Editing a nanobody against a Uma2 family endonuclease

The target is a Uma2 family endonuclease from a Bryobacterales bacterium: MVMSSTTLVPVEEYLRYSEKPNCEYKDGVVYPKAMPAKFHSIIQSALLMLLRAQGVRPLPELTVRISATKYLVPDVVVASRFPGPYPTEPVQLCCEILSPEDRLVAMLGKCEEYHAWGVPFCWVIDPVKRTAWEYHSGLEPLRVATDLRAGELAVNLEELFSELDSGPI

The starting nanobody, numbered sequentially along its chain: EVQLVESGGGLVQAGGSLRLSCAASGSISSSNVMRWYRQAPGKQRELVASILSDGRTGYVDSVKGRFTISRDNAENTLYLQMNSLKPEDTAVYYCWDDRGFSLLGPYWGQGTQVTVSS

In silico complex, binder last:
Amino acid sequence: MVMSSTTLVPVEEYLRYSEKPNCEYKDGVVYPKAMPAKFHSIIQSALLMLLRAQGVRPLPELTVRISATKYLVPDVVVASRFPGPYPTEPVQLCCEILSPEDRLVAMLGKCEEYHAWGVPFCWVIDPVKRTAWEYHSGLEPLRVATDLRAGELAVNLEELFSELDSGPI
Amino acid sequence: EVQLVESGGGLVQAGGSLRLSCAASGSISSSNVMRWYRQAPGKQRELVASILSDGRTGYVDSVKGRFTISRDNAENTLYLQMNSLKPEDTAVYYCWDDRGFSLLGPYWGQGTQVTVSS
Repeated sequence: MVMSSTTLVPVEEYLRYSEKPNCEYKDGVVYPKAMPAKFHSIIQSALLMLLRAQGVRPLPELTVRISATKYLVPDVVVASRFPGPYPTEPVQLCCEILSPEDRLVAMLGKCEEYHAWGVPFCWVIDPVKRTAWEYHSGLEPLRVATDLRAGELAVNLEELFSELDSGPI
Repeated sequence: EVQLVESGGGLVQAGGSLRLSCAASGSISSSNVMRWYRQAPGKQRELVASILSDGRTGYVDSVKGRFTISRDNAENTLYLQMNSLKPEDTAVYYCWDDRGFSLLGPYWGQGTQVTVSS
């Protein structure tokens, strides 16, 4: 999908948007998020469940304010606190789950923005290829074989991806 | 509780070297990622270097080729060898351990001051 805008939008106007699906904002440009496919939604749901089982409260699709002119929407976030309606201080984990229209390079670019903001852990998950990466600024993304890790949090990939093979949803 | 204590900072002339140490109160052998950050006065804390449990290292461009991160699991210590120091490297340096990620937030050490005179 090609997204473009030839008209700059003031950030105050962006903050009043109510369009669906969710939109991101970067330096005057409003970007609609890709429509989530079934596999994206299954993995997002499973990830929330698996993280929750470890005693954290992950939130899906929460807008984060990276800077005065950048509002991004990670697929899943984990933080110890969520003051205000949108985080303006770095969360601890941001997860991006690829939709069919997403490219890995673009998601890694979002992860770099999260790291630059101060997020210590970023994950990228591809539900179609059943692959996952830990992003670390200054390194190639670490393709993980068994567990995605963020400190003491760990999500087993076999357990996560098995949800794609479960019976009726 | 994991505690981290930085040491080895000091005043050094431009072009000089320092080796920072970060002593952990417990074993670091299970740490997947350890890092050094720095914070100059009035600026946000920034990443300097990372080391993964498999030995791979990453550096921000401003220190690449001059700084070397290493870890000694037997001594439970993280190191930062800093060579060819510049006045721009002046900051408080903090170590960081991914196992310090708790439900309440990440652990930081107290930091060690590095001052590079021109």

Every structure and outcome here comes from computer prediction, and none from laboratory measurement.

Q: The first candidate has serine in place of Phe101, a CDR3 residue that rests against the target's Gln92, Phe121 and Leu153. How does predicted affinity change?

A: It falls, so the starting design remains the baseline, the best design so far. The variant cannot be placed reliably on the target. A small, polar serine may be a poor substitute for a large ring beside this mostly hydrophobic patch.

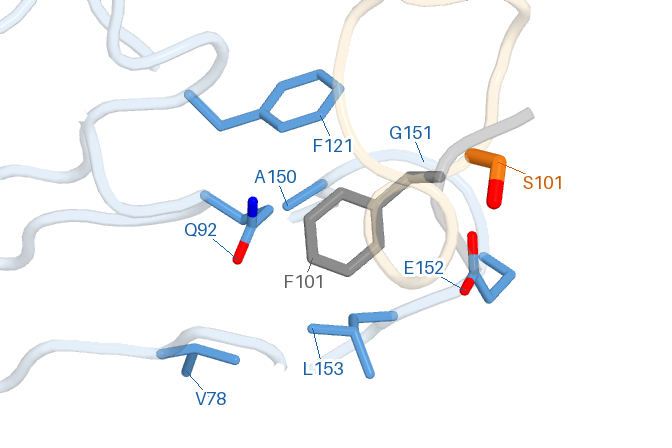
Serine (orange) in place of Phe101 (gray), with target residues in blue, including Gln92, Phe121 and Leu153. In every panel, a dashed line is a polar contact in that particular model; only those that persist from model to model count as bonds in the text.

Q: Asp54 in CDR2 makes no consistent contact with the target. What does tryptophan in its place do to affinity?

A: It lowers predicted affinity sharply, and the baseline stays. No dependable binding arrangement emerges, so contacts cannot show whether the added bulk or the lost charge matters.

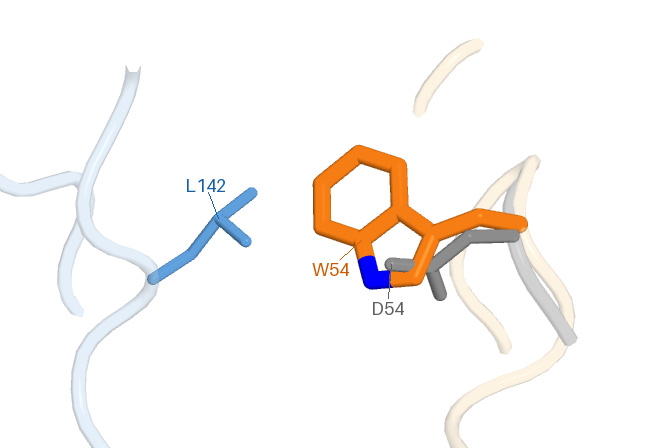
Tryptophan in place of Asp54, overlaid on the baseline pose near target Leu142.

Q: Leu52 in CDR2 lies against the target's His136 and Leu139. Does isoleucine in its place promote or disrupt association?

A: Predicted association is disrupted, and the edit is dropped. The new contacts are uncertain. Isoleucine is equally large and also hydrophobic but branches nearer the backbone, which suggests that shape matters against this target loop.

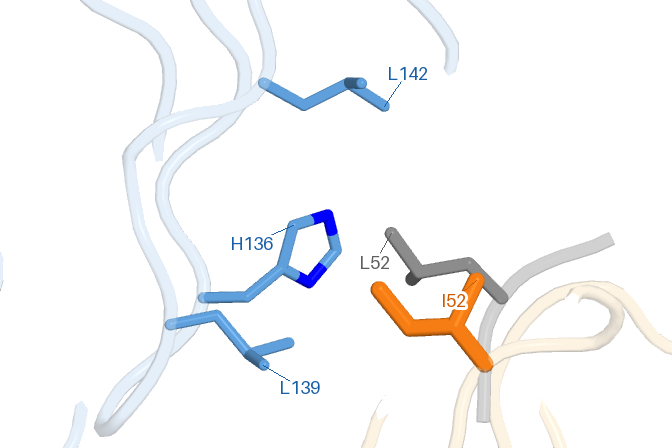
Isoleucine in place of Leu52, with target His136, Leu139 and Leu142.

Q: Histidine in place of Phe101 changes the binder ring that meets target Gln92, Phe121 and Leu153. Where does this candidate land relative to the baseline?

A: Below it in predicted affinity, with no trustworthy placement. Like serine, histidine is smaller and more polar than phenylalanine, so the loop may prefer a larger aromatic residue here.

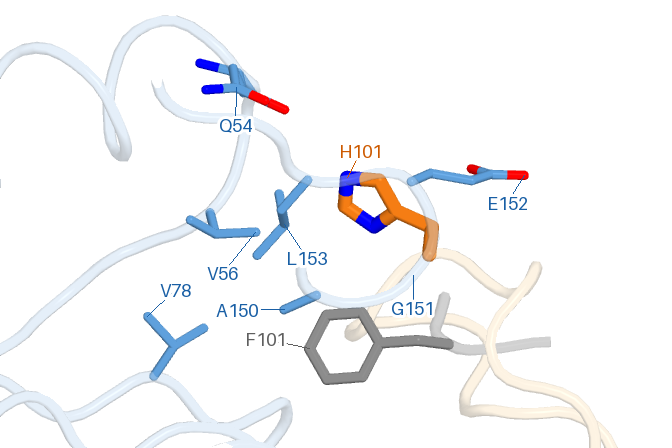
Histidine in place of Phe101, overlaid on the baseline pose near target Val56, Val78 and Leu153.

Q: The next candidate has tyrosine in place of Leu52, the binder's contact with target His136 and Leu139. What is the change in predicted affinity?

A: It falls steeply, and leucine stays. The binding geometry is unresolved, but a long, rigid ring plausibly fits poorly where leucine sits.

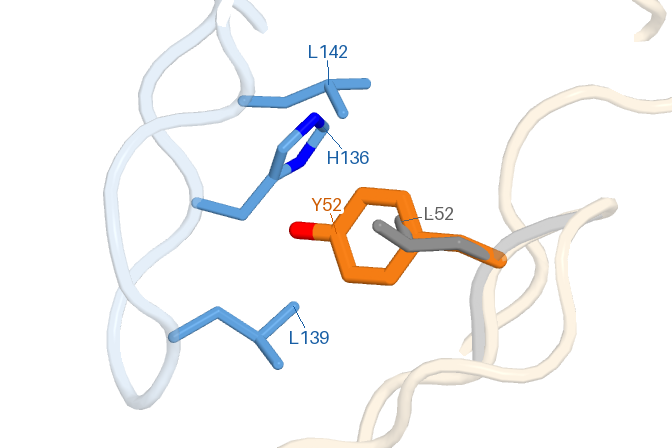
Tyrosine in place of Leu52, overlaid on the baseline pose beside target His136, Leu139 and Leu142.

Q: Tyr59 in CDR2 only grazes the target's Gly138. What does phenylalanine in its place do to affinity?

A: Nothing meaningful; predicted affinity holds steady, and the baseline keeps tyrosine. Phenylalanine brushes target Ser137 and Gly138, so the missing hydroxyl probably contributes little at this edge of the interface.

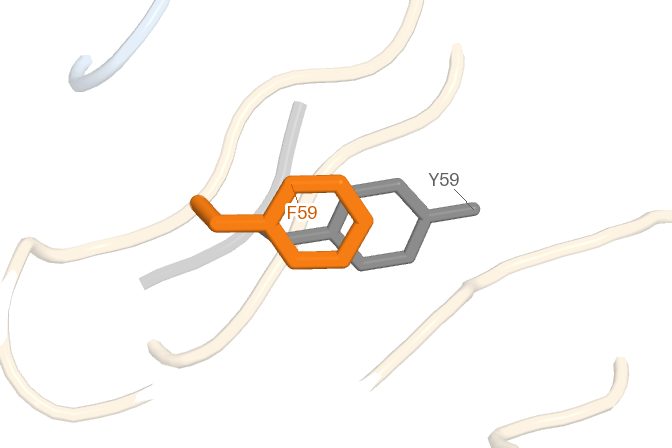
Phenylalanine in place of Tyr59, with no target residue near enough to draw.

Q: The binder's Leu52 meets target His136 and Leu139, while its Phe101 meets target Gln92, Phe121 and Leu153. Do glutamate in place of Leu52 and tyrosine in place of Phe101 together promote or disrupt association?

A: Predicted association is severely disrupted, and the pair is dropped. The complex is too uncertain to read. A charge beside target Leu139 could be costly, but this candidate does not separate the edits.

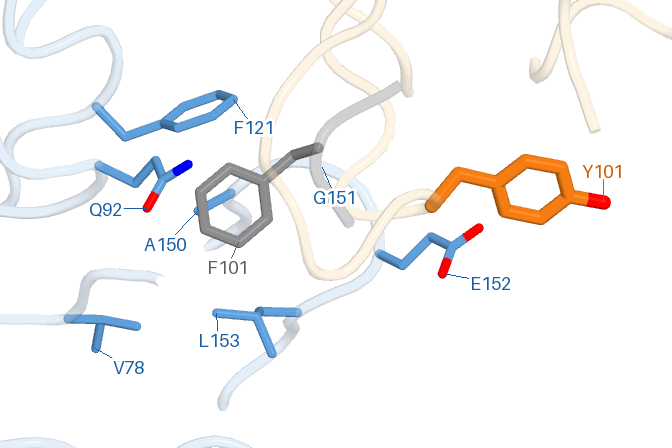
Tyrosine in place of Phe101, overlaid on the baseline pose near target Gln92, Phe121 and Leu153.

Q: In CDR2, Thr57 brushes target Leu139, and Gly58 brushes target Gly138 and Leu139. Where does a candidate with valine in place of Thr57 and asparagine in place of Gly58 land?

A: Below the baseline in predicted affinity, and without a reliable binding arrangement. There may be little room for a side chain at position 58, although either edit could be responsible.

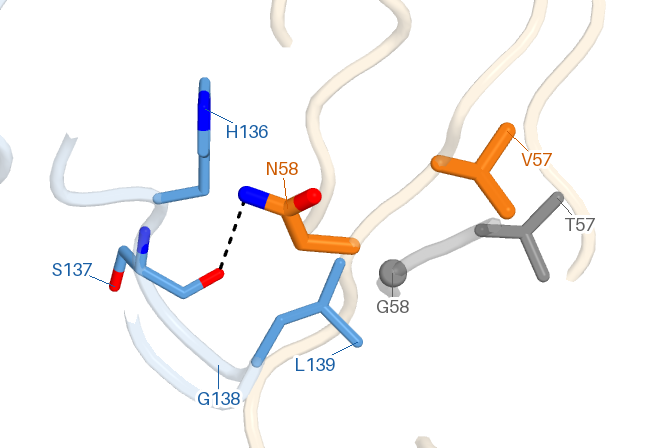
Valine in place of Thr57 and asparagine in place of Gly58, beside target His136 through Leu139.

Q: Methionine in place of Leu52 gives the binder an unbranched side chain where leucine meets target His136 and Leu139. How does predicted affinity respond?

A: It falls, leaving the baseline unchanged. The new contacts cannot be read with confidence. Together with the isoleucine result, this suggests that hydrophobicity alone cannot replace leucine's shape.

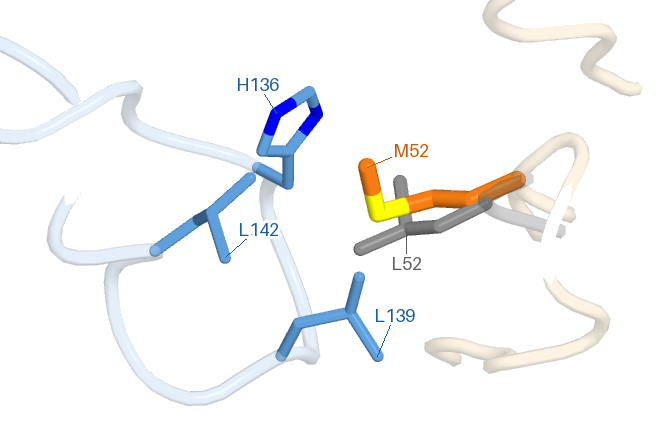
Methionine in place of Leu52, with target His136, Leu139 and Leu142.

Q: In CDR3, Asp98 lies against target Phe121 and Gly151, and Pro106 just reaches target Gln92. What do tyrosine in place of Asp98 and isoleucine in place of Pro106 do to affinity?

A: They raise predicted affinity greatly, and this candidate becomes the baseline. Tyr98 hydrogen-bonds to target Gln92 and presses against it, Pro120 and Phe121. Ile106 settles against target Pro90, Gln92 and Pro120. The nanobody also shifts: its Asn32 and Val33 gain contact with target Phe121, its Trp96 loses that contact, and its Arg35 reaches target His115. Aromatic and aliphatic side chains likely suit this surface of prolines and phenylalanine, though neither edit can be credited alone.

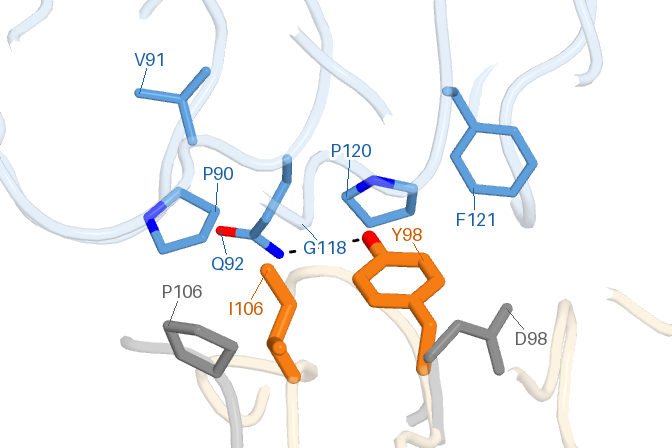
Tyrosine in place of Asp98 and isoleucine in place of Pro106, with the old binder overlaid on the new pose near target Pro90, Gln92, Pro120 and Phe121.

Q: Arg56 in CDR2 grazes target Leu139, and Gly105 in CDR3 grazes target Gln92. Do lysine in place of Arg56 and asparagine in place of Gly105 promote or disrupt association?

A: Predicted association is strongly disrupted, so neither is kept. Neither new residue holds a contact, and the binder's Asn32 leaves target Phe121. These modest changes hardly explain the drop; glycine may permit a loop shape that asparagine disfavors.

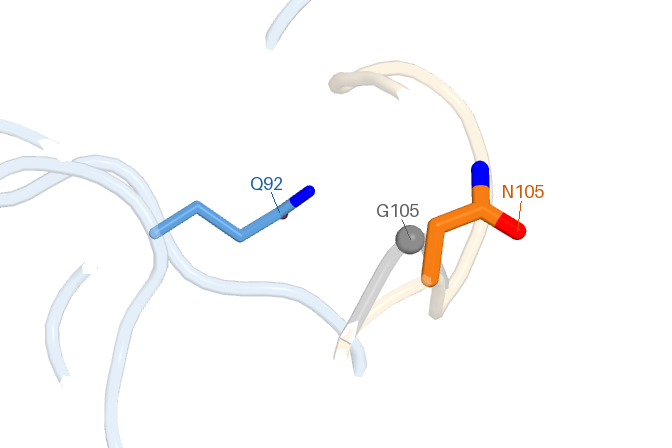
Asparagine in place of Gly105, near target Gln92.

Q: Trp96 in CDR3 hydrogen-bonds to the backbone of target Gly118 and covers that residue and Pro120. The binder's Ile106 contacts target Pro90, Gln92 and Pro120. Where does a candidate with serine in place of Trp96 and glutamine in place of Ile106 land?

A: Far below the baseline in predicted affinity. Ser96 makes no lasting contact, Gln106 only skims target Gly118 and Pro120, and the binder's Tyr98 loses its hydrogen bond. The binder gains contacts from Asn32 to target Gly151 and Arg56 to target Leu139, plus a hydrogen bond from Arg45 to the backbone of target Trp117. These apparently cannot replace the hydrophobic cover around target Pro120.

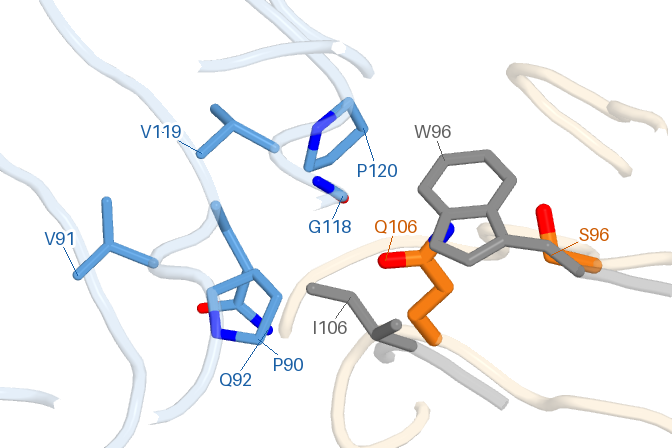
Serine in place of Trp96 and glutamine in place of Ile106, with target Pro90, Gln92, Gly118 and Pro120.

Q: In the current baseline, Phe101 contacts target Val78, Gln92 and Leu153, and its backbone hydrogen-bonds to target Glu152. How does predicted affinity change with tyrosine in place of Phe101 as the only edit?

A: It rises, and the edit joins the baseline. The contacts do not explain why, since Tyr101 has no steady partner. The binder's Arg56 gains target Leu139, but its Arg35 loses target His115, its Tyr37 loses target Gly118, and its Tyr98 loses the hydrogen bond to target Gln92. The result casts suspicion on Glu52 in the earlier pairing, though the baseline has since changed.

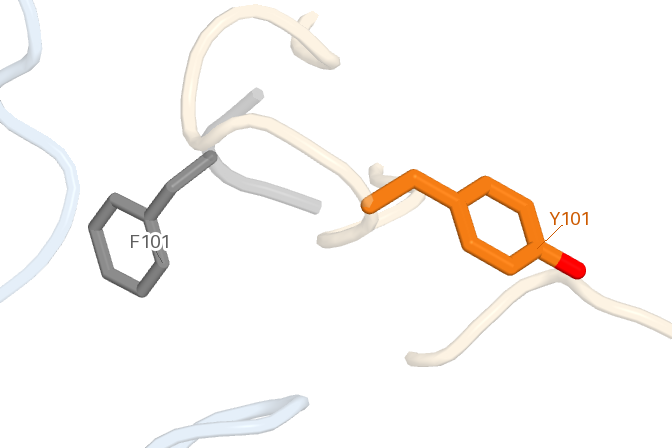
Tyrosine in place of Phe101, with the old binder overlaid on the new pose and no target residue close enough to draw.

Q: Asn32 in CDR1 rests on target Phe121, while Gly100 in CDR3 has no regular target contact. What do leucine in place of Asn32 and proline in place of Gly100 do to affinity?

A: Predicted affinity holds about steady, and the baseline stands. Leu32 keeps the contact with target Phe121, Pro100 brushes target Glu152, and the binder's Leu103 loses target Gln92. The edits may each be neutral or may offset one another.

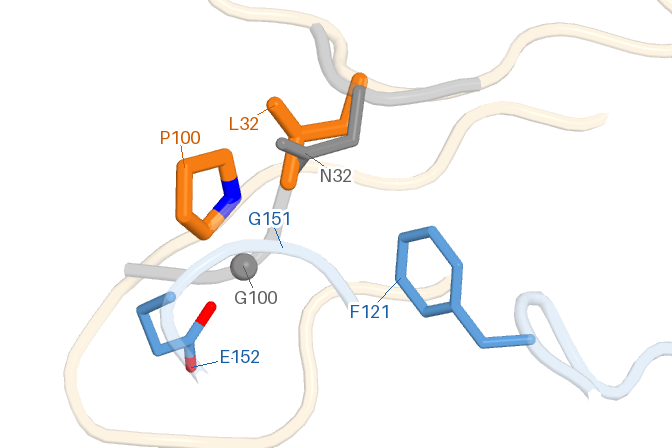
Leucine in place of Asn32 and proline in place of Gly100, with target Phe121, Gly151 and Glu152.

Q: The binder's Asn32 touches target Phe121, and its Leu52 touches target His136 and Leu139. Do threonine in place of Asn32 and phenylalanine in place of Leu52 promote or disrupt association?

A: Predicted association is heavily disrupted, and both are dropped. The new residues keep the same partners, but the binder's Arg56 loses target Leu139 and its Leu103 loses target Gln92. A poorly fitting ring at 52 would agree with the tyrosine result there, although threonine may share the blame.

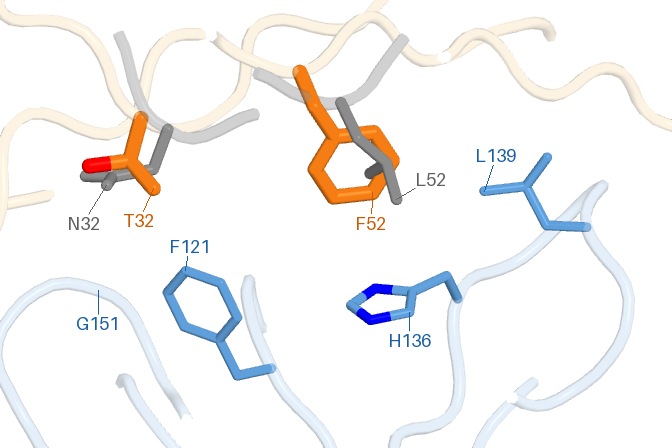
Threonine in place of Asn32 and phenylalanine in place of Leu52, with target Phe121, His136 and Leu139.

Q: Gly58 in CDR2 now skims target Ser137, Gly138 and Leu139. Where does the candidate with leucine in its place land?

A: Far below the baseline in predicted affinity. Leu58 presses against target His136 and Leu139, while the binder's Leu52 and Arg56 both lose Leu139. The binder's Asn32 trades target Phe121 for Gly151, and its Arg35 gains a hydrogen bond to target His115 and contact with target Pro120. The added side chain seems to displace its neighbors, so new contacts need not mean a better fit.

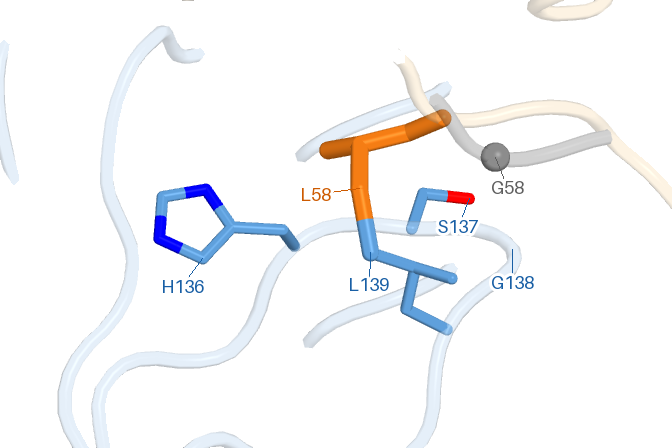
Leucine in place of Gly58, beside target His136 through Leu139.

Q: Tyrosine in place of Asn32 changes a CDR1 residue that lies against target Phe121. What happens to predicted affinity?

A: It rises, and the edit is kept. Tyr32 spans target Phe121 and Gly151. The binder's Tyr98 regains its hydrogen bond to target Gln92, while its Tyr101 now contacts target Val78 and hydrogen-bonds through its backbone to target Glu152. The broad ring probably covers this patch more fully and may help seat CDR3.

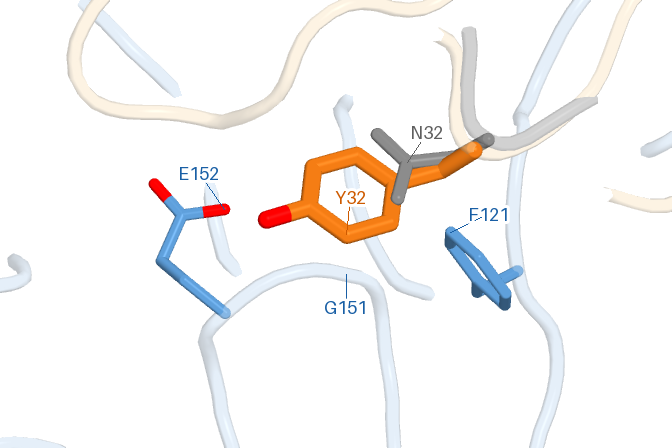
Tyrosine in place of Asn32, with target Phe121, Gly151 and Glu152.

This last candidate is the best overall, with a confidently modelled interface and predicted binding far better than the starting design's. It carries tyrosine in place of Asn32, Asp98 and Phe101, and isoleucine in place of Pro106.

Its sequence is: EVQLVESGGGLVQAGGSLRLSCAASGSISSSYVMRWYRQAPGKQRELVASILSDGRTGYVDSVKGRFTISRDNAENTLYLQMNSLKPEDTAVYYCWDYRGYSLLGIYWGQGTQVTVSS

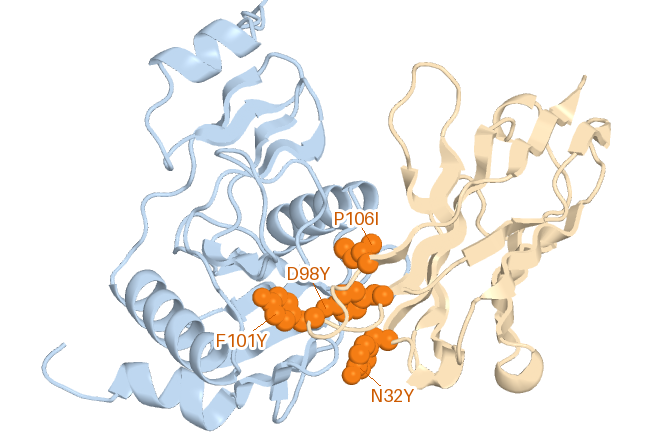
The final complex, with the target pale blue, the binder pale orange and the side chains that differ from the start as orange spheres.

The predictions favor a binder that covers the target's Pro90, Gln92, Pro120 and Phe121 with aromatic and hydrophobic side chains, here Tyr32, Val33, Trp96, Tyr98 and Ile106. Hydrogen bonds accompany that cover: the binder's Tyr98 bonds to target Gln92, and its Arg35, Tyr37 and Trp96 bond to the target backbone from His115 to Pro120. Binder position 101, near target Val56 and Val78, does best with a large aromatic residue. Against the target loop from His136 to Leu139, the favored binder residues are leucine at 52 and glycine at 58.

The predictions argue against reshaping the binder's Leu52, adding bulk at 58, placing tryptophan at 54, or using a smaller polar residue at 101. They also disfavor polar replacements at 96 and 106 together, and lysine at 56 combined with asparagine at 105.